Designing a minibinder against the enoyl-CoA hydratase DpgB

The target is DpgB from Actinacidiphila acididurans.

Target sequence: MVLRTAPVTAGGREVARVDLDLSVPLTAETVAAVGDACARATASASPLLILRLTGGAATDVPWPGQVDVYLVNKWEGALRRLERLDAYTVAVLDGRCSQGAFELLLATDHHLATHESTVSLSGRTDGVWPGALLHRLVHQVGLAKARRLALLPADLDAAALMDLDVLDNLVVDAESGIAEVVARAGGVDGTEVAVRRQLLLDAVTVGYEDALGTHLAACDRALRRAKAGV

Starting binder: MKLTDDELFERISEEAEREMERYLRENYGEEKGRKILEEFYRELGEEIYSIAYSFLKTNTVRSVINFLVTSVKLAAKDVAR

Here is the predicted structure of the unmutated complex.
Amino acid sequence: MVLRTAPVTAGGREVARVDLDLSVPLTAETVAAVGDACARATASASPLLILRLTGGAATDVPWPGQVDVYLVNKWEGALRRLERLDAYTVAVLDGRCSQGAFELLLATDHHLATHESTVSLSGRTDGVWPGALLHRLVHQVGLAKARRLALLPADLDAAALMDLDVLDNLVVDAESGIAEVVARAGGVDGTEVAVRRQLLLDAVTVGYEDALGTHLAACDRALRRAKAGV
Amino acid sequence: MKLTDDELFERISEEAEREMERYLRENYGEEKGRKILEEFYRELGEEIYSIAYSFLKTNTVRSVINFLVTSVKLAAKDVAR
Repeated sequence: MVLRTAPVTAGGREVARVDLDLSVPLTAETVAAVGDACARATASASPLLILRLTGGAATDVPWPGQVDVYLVNKWEGALRRLERLDAYTVAVLDGRCSQGAFELLLATDHHLATHESTVSLSGRTDGVWPGALLHRLVHQVGLAKARRLALLPADLDAAALMDLDVLDNLVVDAESGIAEVVARAGGVDGTEVAVRRQLLLDAVTVGYEDALGTHLAACDRALRRAKAGV
Repeated sequence: MKLTDDELFERISEEAEREMERYLRENYGEEKGRKILEEFYRELGEEIYSIAYSFLKTNTVRSVINFLVTSVKLAAKDVAR
């Protein structure tokens, strides 16, 4: 994991940014790095968390490497924490990325890649690693597109990821893409993003008639905040 | 023969309160969770419960419970910021 200088909004506000190299196997350090990134965003009340996901030189050890189910469960816990963060979360693929980078990207709000970036969906010698990415992928792109992306080992380029609705945009390079997102979104209220995000996520699994109360509570809160002068 | 609105709302409130307490305990711990819930009842409770009661005629039982529980979840988030 490599830490980088924090980007700054037009108003001079620092936002949380972490560069992660997920071309290596999953370890406790990997899990801790994601948790630490979330903690830094929370501690600084950052409106954004930016994850630049780098690939390194090719590795012969496919994701996740040597793990047990306890470590995999901790990885999923870190991804759930990221999904619930009180910030707008942005992932940028920059280079040849592992399935781990793909899993992490799918837990974020805004998905960017450089034009030359790739994602390797490969498993151990006899199959693709089943990870919880499959669940997130289906919910985000639908079953038909998810089947085309993830049933067989594949190297997916940025154009394919865009065509299948995995990515929100392609960028000239990671630094310019990050600068553009910070300029456009740096003024958001991270708590308000988290409220809306949870409403979107719940809508995938909860029917309208039962979900309506949740949405009405969010509307009522919004009205109270407006009345209080925020 | 069938529940009055008041009787139905009491059952809804009891279930919502069980869910609120469980959520707050699991996410904030027993002491902090209890303080958050006490503050919610003090600051918002009368108004939120009045609004929830008004939804009995148009919303499912589960939806009214969700309104109450989500109001607490959001209040907890606002206290934490």

All structures and binding effects here are computed, not measured.

1. Binder isoleucine 48 to valine with lysine 77 to arginine: predicted to be unfavorable against DpgB. In the starting design, our baseline, Ile48 grazes target Asp220 and Arg224, while Lys77 forms a salt bridge with target Asp86 and rests on Thr191. Both substitutions are conservative, but the candidate cannot be placed reliably, so its contacts offer no explanation.

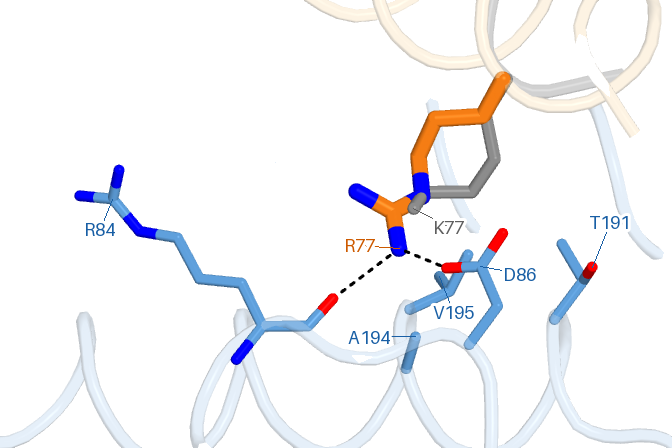
Lysine 77 to arginine near target Asp86 and Thr191, with the old side chain gray, the new one orange and target residues blue. Dashes in these pictures mark polar contacts in a single prediction; the description keeps to bonds found in a majority of the models.

2. Leucine 44 to alanine with glutamate 47 to lysine: predicted binding deteriorates sharply versus the baseline. Binder Glu47 pairs with target Arg224, which Leu44 brushes. No dependable pose emerges, but replacing an attractive charge with a repulsive one is a plausible cause.

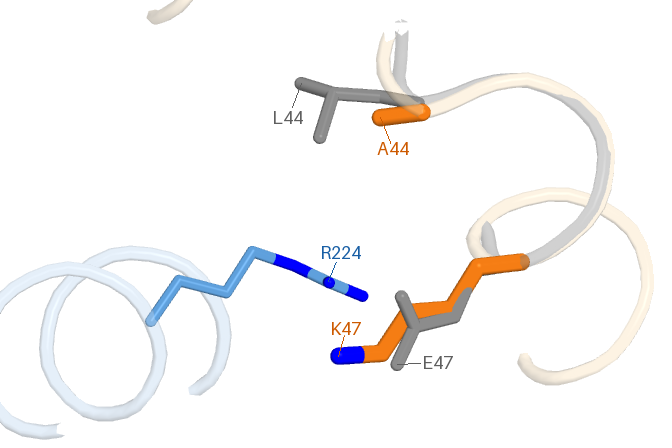
Leucine 44 to alanine and glutamate 47 to lysine, overlaid on the baseline pose beside target Arg224.

3. Engineered into the baseline, valine 61 to arginine and asparagine 66 to arginine are predicted to roughly preserve binding. Binder position 61 has no lasting contact either way. Arg66 trades a hydrogen bond to the target's Asp210 backbone for packing against Val206, while binder Arg62 gains a salt bridge to Asp210. These changes may cancel out, and neither substitution is kept.

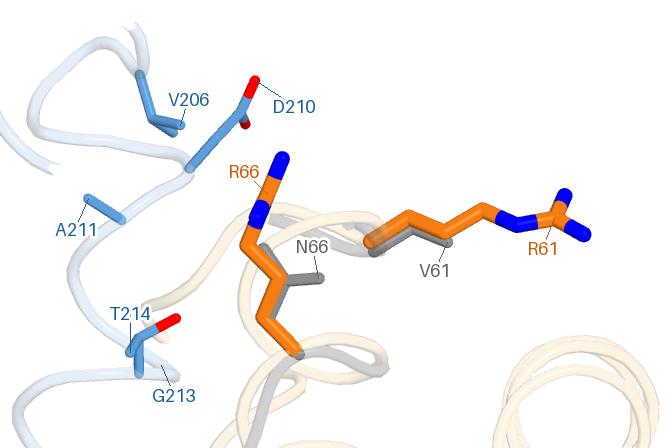
Valine 61 to arginine and asparagine 66 to arginine, with target Val206 and Asp210.

4. Glutamate 47 to aspartate with asparagine 59 to leucine: favorable in the prediction. Binder Asp47 keeps the salt bridge to target Arg224 despite its shorter reach. In the binder's loop, Leu59 settles against target Leu212 and Leu216, which asparagine only skims, and binder Ser63 gains hydrogen bonds to the backbone of target Glu209 and Asp210. Covering nonpolar surface probably helps, though neither substitution is tested alone. Both enter the baseline.

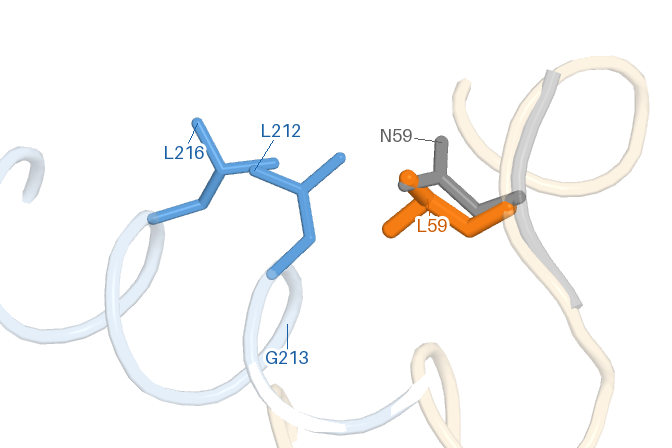
Asparagine 59 to leucine beside target Leu212 and Leu216.

5. Isoleucine 48 to alanine with aspartate 78 to glutamate: modelled binding falls far below the baseline. Binder Ala48 loses a faint contact with target Asp220. Glu78 retains the salt bridges to target Arg221 and Arg225 but comes close to Glu192. That repulsion could contribute, as could lost bulk on the binder's second helix.

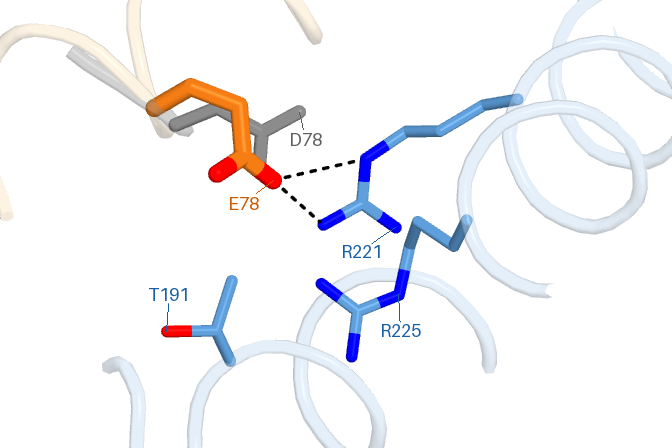
Aspartate 78 to glutamate with target Thr191, Arg221 and Arg225.

6. Introducing leucine 59 to glutamine and arginine 62 to aspartate is predicted to loosen binding greatly. Binder Gln59 still meets target Leu212 but gives up Leu216, and Asp62 puts a negative charge beside target Asp210. Binder Ser63 also loses its recently gained hydrogen bonds. Both the nonpolar fit and the charge match appear to suffer.

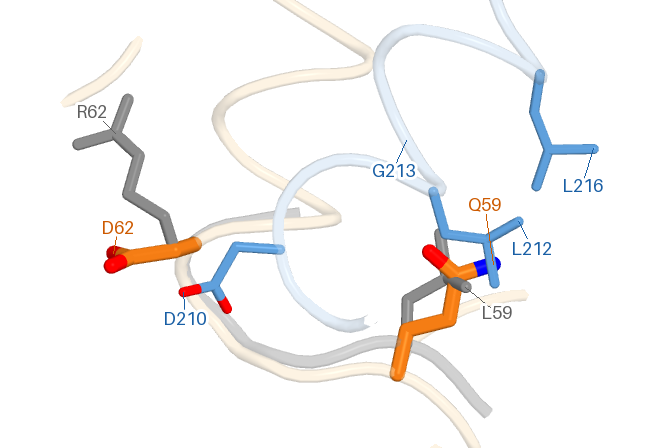
Leucine 59 to glutamine and arginine 62 to aspartate near target Asp210, Leu212 and Leu216.

7. Threonine 70 to isoleucine with aspartate 78 to serine: computed to be strongly unfavorable. On the binder's third helix, Thr70 lies against target Thr214 and Ala217, and Asp78 pairs with target Arg221 and Arg225. The candidate's placement is uncertain, so the cost of losing a hydroxyl at one site and a charge at the other can only be inferred.

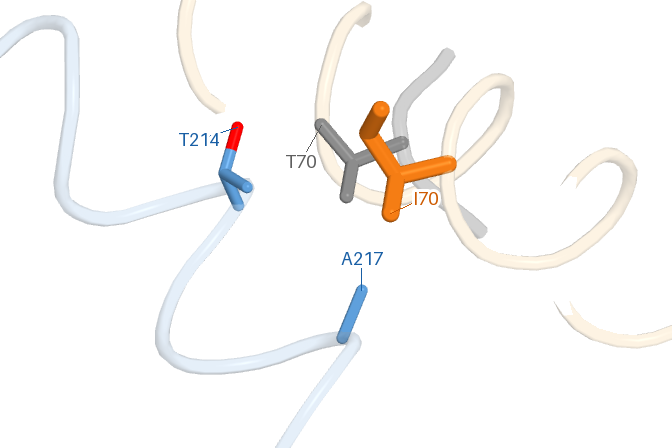
Threonine 70 to isoleucine beside target Thr214 and Ala217.

8. Threonine 60 to alanine with phenylalanine 67 to isoleucine: predicted binding drops steeply from the baseline. Binder Thr60 hydrogen-bonds to target Asp210, while Phe67 covers target Gly213, Leu216 and Ala217. There is no trustworthy new pose, but alanine lacks the hydroxyl for that bond, and isoleucine may cover this shallow surface less well than a flat ring.

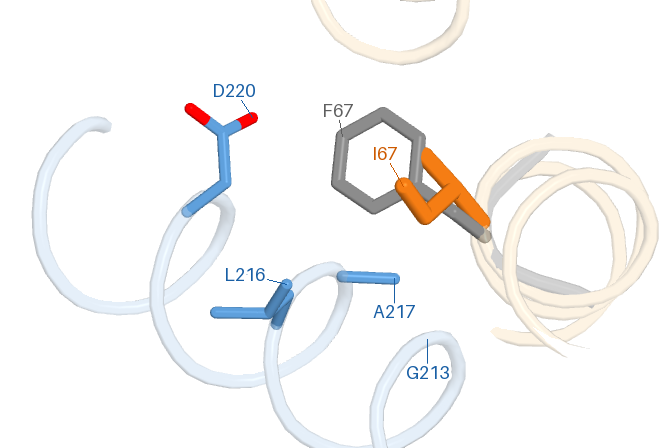
Phenylalanine 67 to isoleucine with target Gly213, Leu216 and Ala217.

9. Built into the baseline, asparagine 66 to glutamine and lysine 77 to methionine are expected to weaken binding. Binder Gln66 loses the hydrogen bond to the target's Asp210 backbone. Met77 touches target Asp86 and Thr191 but cannot form a salt bridge, and binder Arg81 loses its own bridge to target Asp189. Since candidate 3 tolerates losing the same hydrogen bond, the missing charge pairs look the likelier cause.

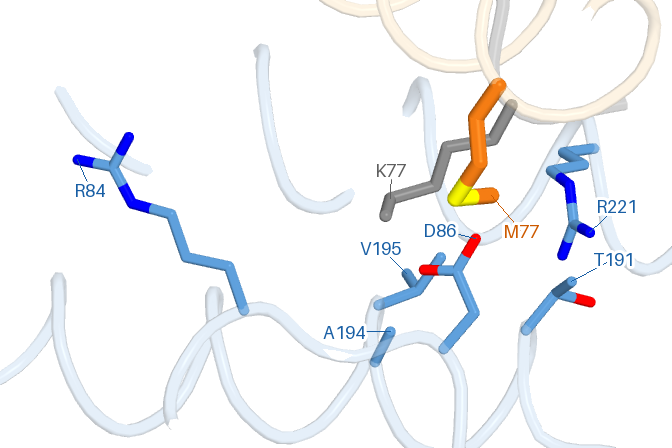
Lysine 77 to methionine near target Asp86, Thr191 and Val195.

10. Isoleucine 51 to lysine with alanine 75 to phenylalanine: predicted to be favorable. Where binder Ile51 hardly reaches the target, Lys51 lies against target Asp220 and forms a salt bridge with it. Position 75 makes no persistent contact before or after. The new pairing may outweigh some costs: Lys51 is near target Arg224, and binder Asp47 loses its bridge to that arginine and approaches Asp220. Both substitutions are carried forward.

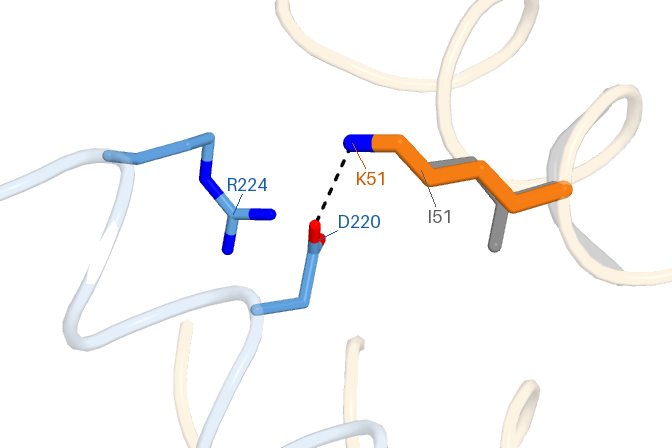
Isoleucine 51 to lysine beside target Asp220 and Arg224.

11. Threonine 60 to arginine with serine 71 to tryptophan: computed binding improves over the baseline. Binder Arg60 replaces a hydrogen bond to target Asp210 with a salt bridge and leans on Glu209. Binder Ser71 only grazes target Ala217, whereas Trp71 spreads across Ala217, Asp220, Arg221 and Arg224 and hydrogen-bonds to Asp220. Binder Asp47 also regains its bridge to Arg224. Charge matching and broader coverage could each contribute, and both substitutions join the baseline.

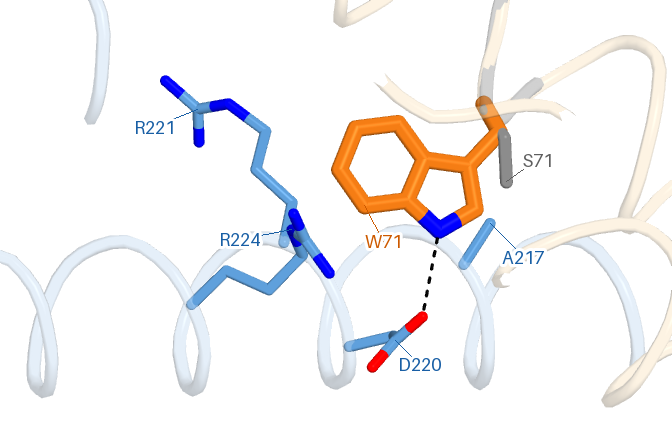
Serine 71 to tryptophan with target Ala217, Asp220, Arg221 and Arg224.

12. Putting arginine 60 to serine and threonine 70 to tyrosine into the baseline greatly loosens predicted binding. Binder Ser60 exchanges the salt bridge with target Asp210 for a hydrogen bond to the Glu209 backbone. Binder Tyr70 reaches target Leu199 but loses the hydrogen bond that Thr70 makes to Thr214. The extra packing apparently cannot make up for these losses.

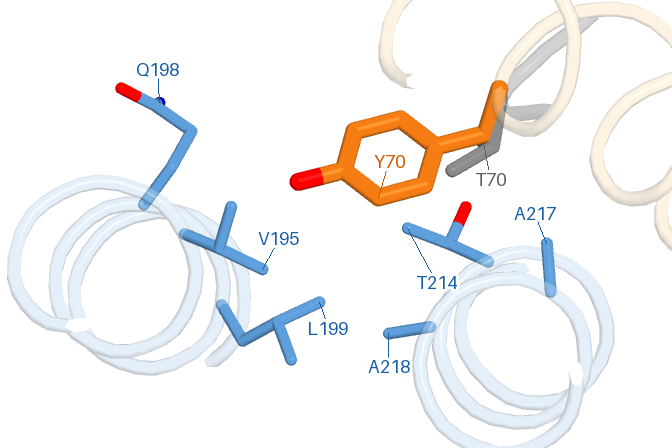
Threonine 70 to tyrosine near target Leu199, Thr214 and Ala217.

13. Phenylalanine 67 to leucine with leucine 74 to valine: modelled as highly unfavorable. Binder Phe67 sits over target Gly213, Leu216 and Ala217, and Leu74 nestles among target Val195, Ala218 and Arg221. The candidate finds no convincing pose. Both replacements are hydrophobic but smaller, suggesting that size and shape matter at one or both sites.

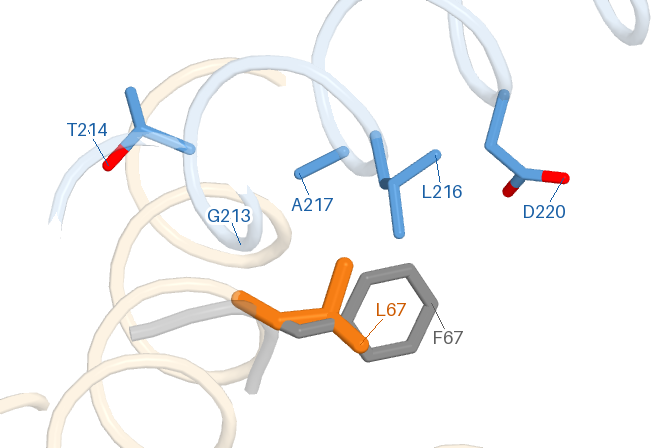
Phenylalanine 67 to leucine beside target Gly213, Leu216 and Ala217.

14. Serine 63 to leucine with tryptophan 71 to isoleucine: predicted binding deteriorates severely versus the baseline. Binder Ser63 hydrogen-bonds to the backbone of target Glu209, Asp210 and Gly213. A leucine side chain cannot do this and may crowd the target helix, while isoleucine lacks Trp71's broad ring and hydrogen-bond donor. With no reliable pose, these remain inferences.

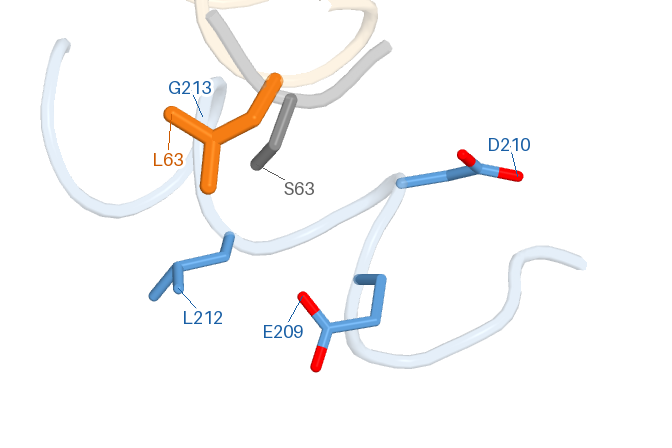
Serine 63 to leucine near target Glu209, Asp210 and Gly213.

15. Engineered into the baseline, serine 63 to glycine and tryptophan 71 to serine are predicted to loosen binding. Binder Gly63 only skims the target backbone that serine bonds to, and Ser71 keeps just a light touch on target Ala217. Binder Asp47 also loses its bridge to target Arg224. The small residues seem to fit while contributing little.

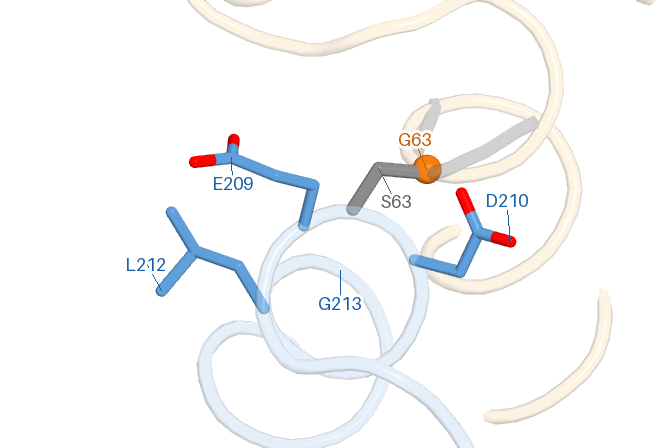
Serine 63 to glycine with target Glu209, Asp210 and Gly213.

16. Serine 63 to leucine with tryptophan 71 to aspartate: very unfavorable by prediction. The binder again gives up Ser63's hydroxyl and Trp71's ring, and Asp71 might repel target Asp220, though the pose is uncertain. Both Leu63 candidates fall further than the Gly63 one, which hints at crowding, but their differences at position 71 prevent a firm conclusion.

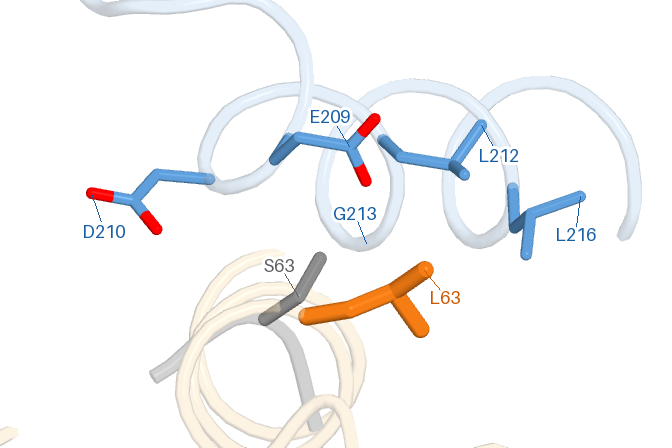
Serine 63 to leucine, overlaid on the baseline pose near target Glu209, Asp210 and Gly213.

The best design is candidate 11, predicted to bind far better than the start. It carries Asp47, Lys51, Leu59, Arg60, Trp71 and Phe75.

Final binder: MKLTDDELFERISEEAEREMERYLRENYGEEKGRKILEEFYRELGEDIYSKAYSFLKTLRVRSVINFLVTWVKLFAKDVAR

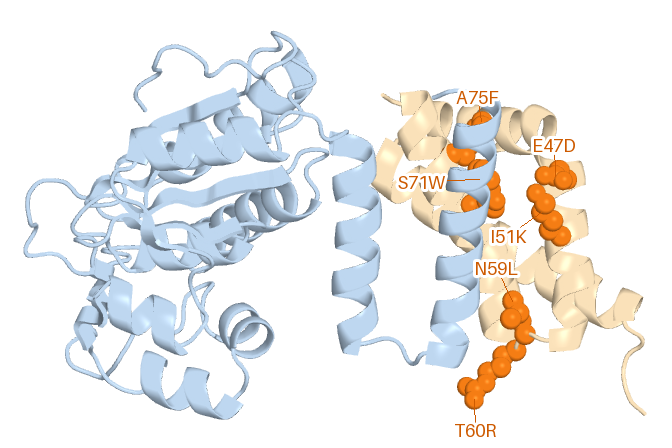
The final complex, with the target pale blue, the binder pale orange and side chains that differ from the start as orange spheres.

So what does DpgB want from a binder? Every candidate changes a pair of residues, so preferences at single positions are inferred. The predictions favor broad nonpolar coverage along the target helix spanning Glu209 to Arg225. Binder Phe55 and Leu59 cover the patch around target Leu216, the Phe67 ring lies over target Gly213 and Ala217, Trp71 extends toward target Arg224, and Leu74 reaches target Val195 and Ala218. Among these, the predictions favor small hydroxyl side chains at binder positions 63 and 70.

They also favor matched charges around that core. Binder Arg60, Lys51, Lys77 and Arg81 meet target Asp210, Asp220, Asp86 and Asp189 respectively, and binder Asp47 and Asp78 meet target Arg224 and Arg221. Phe75 has no evident interface role. The binder changes to avoid, on these predictions, are reversing the charge at 47 or 62, neutralizing 60, 77 or 78, making 59 polar, shrinking 48, 67, 71 or 74, and adding bulk at 63 or 70.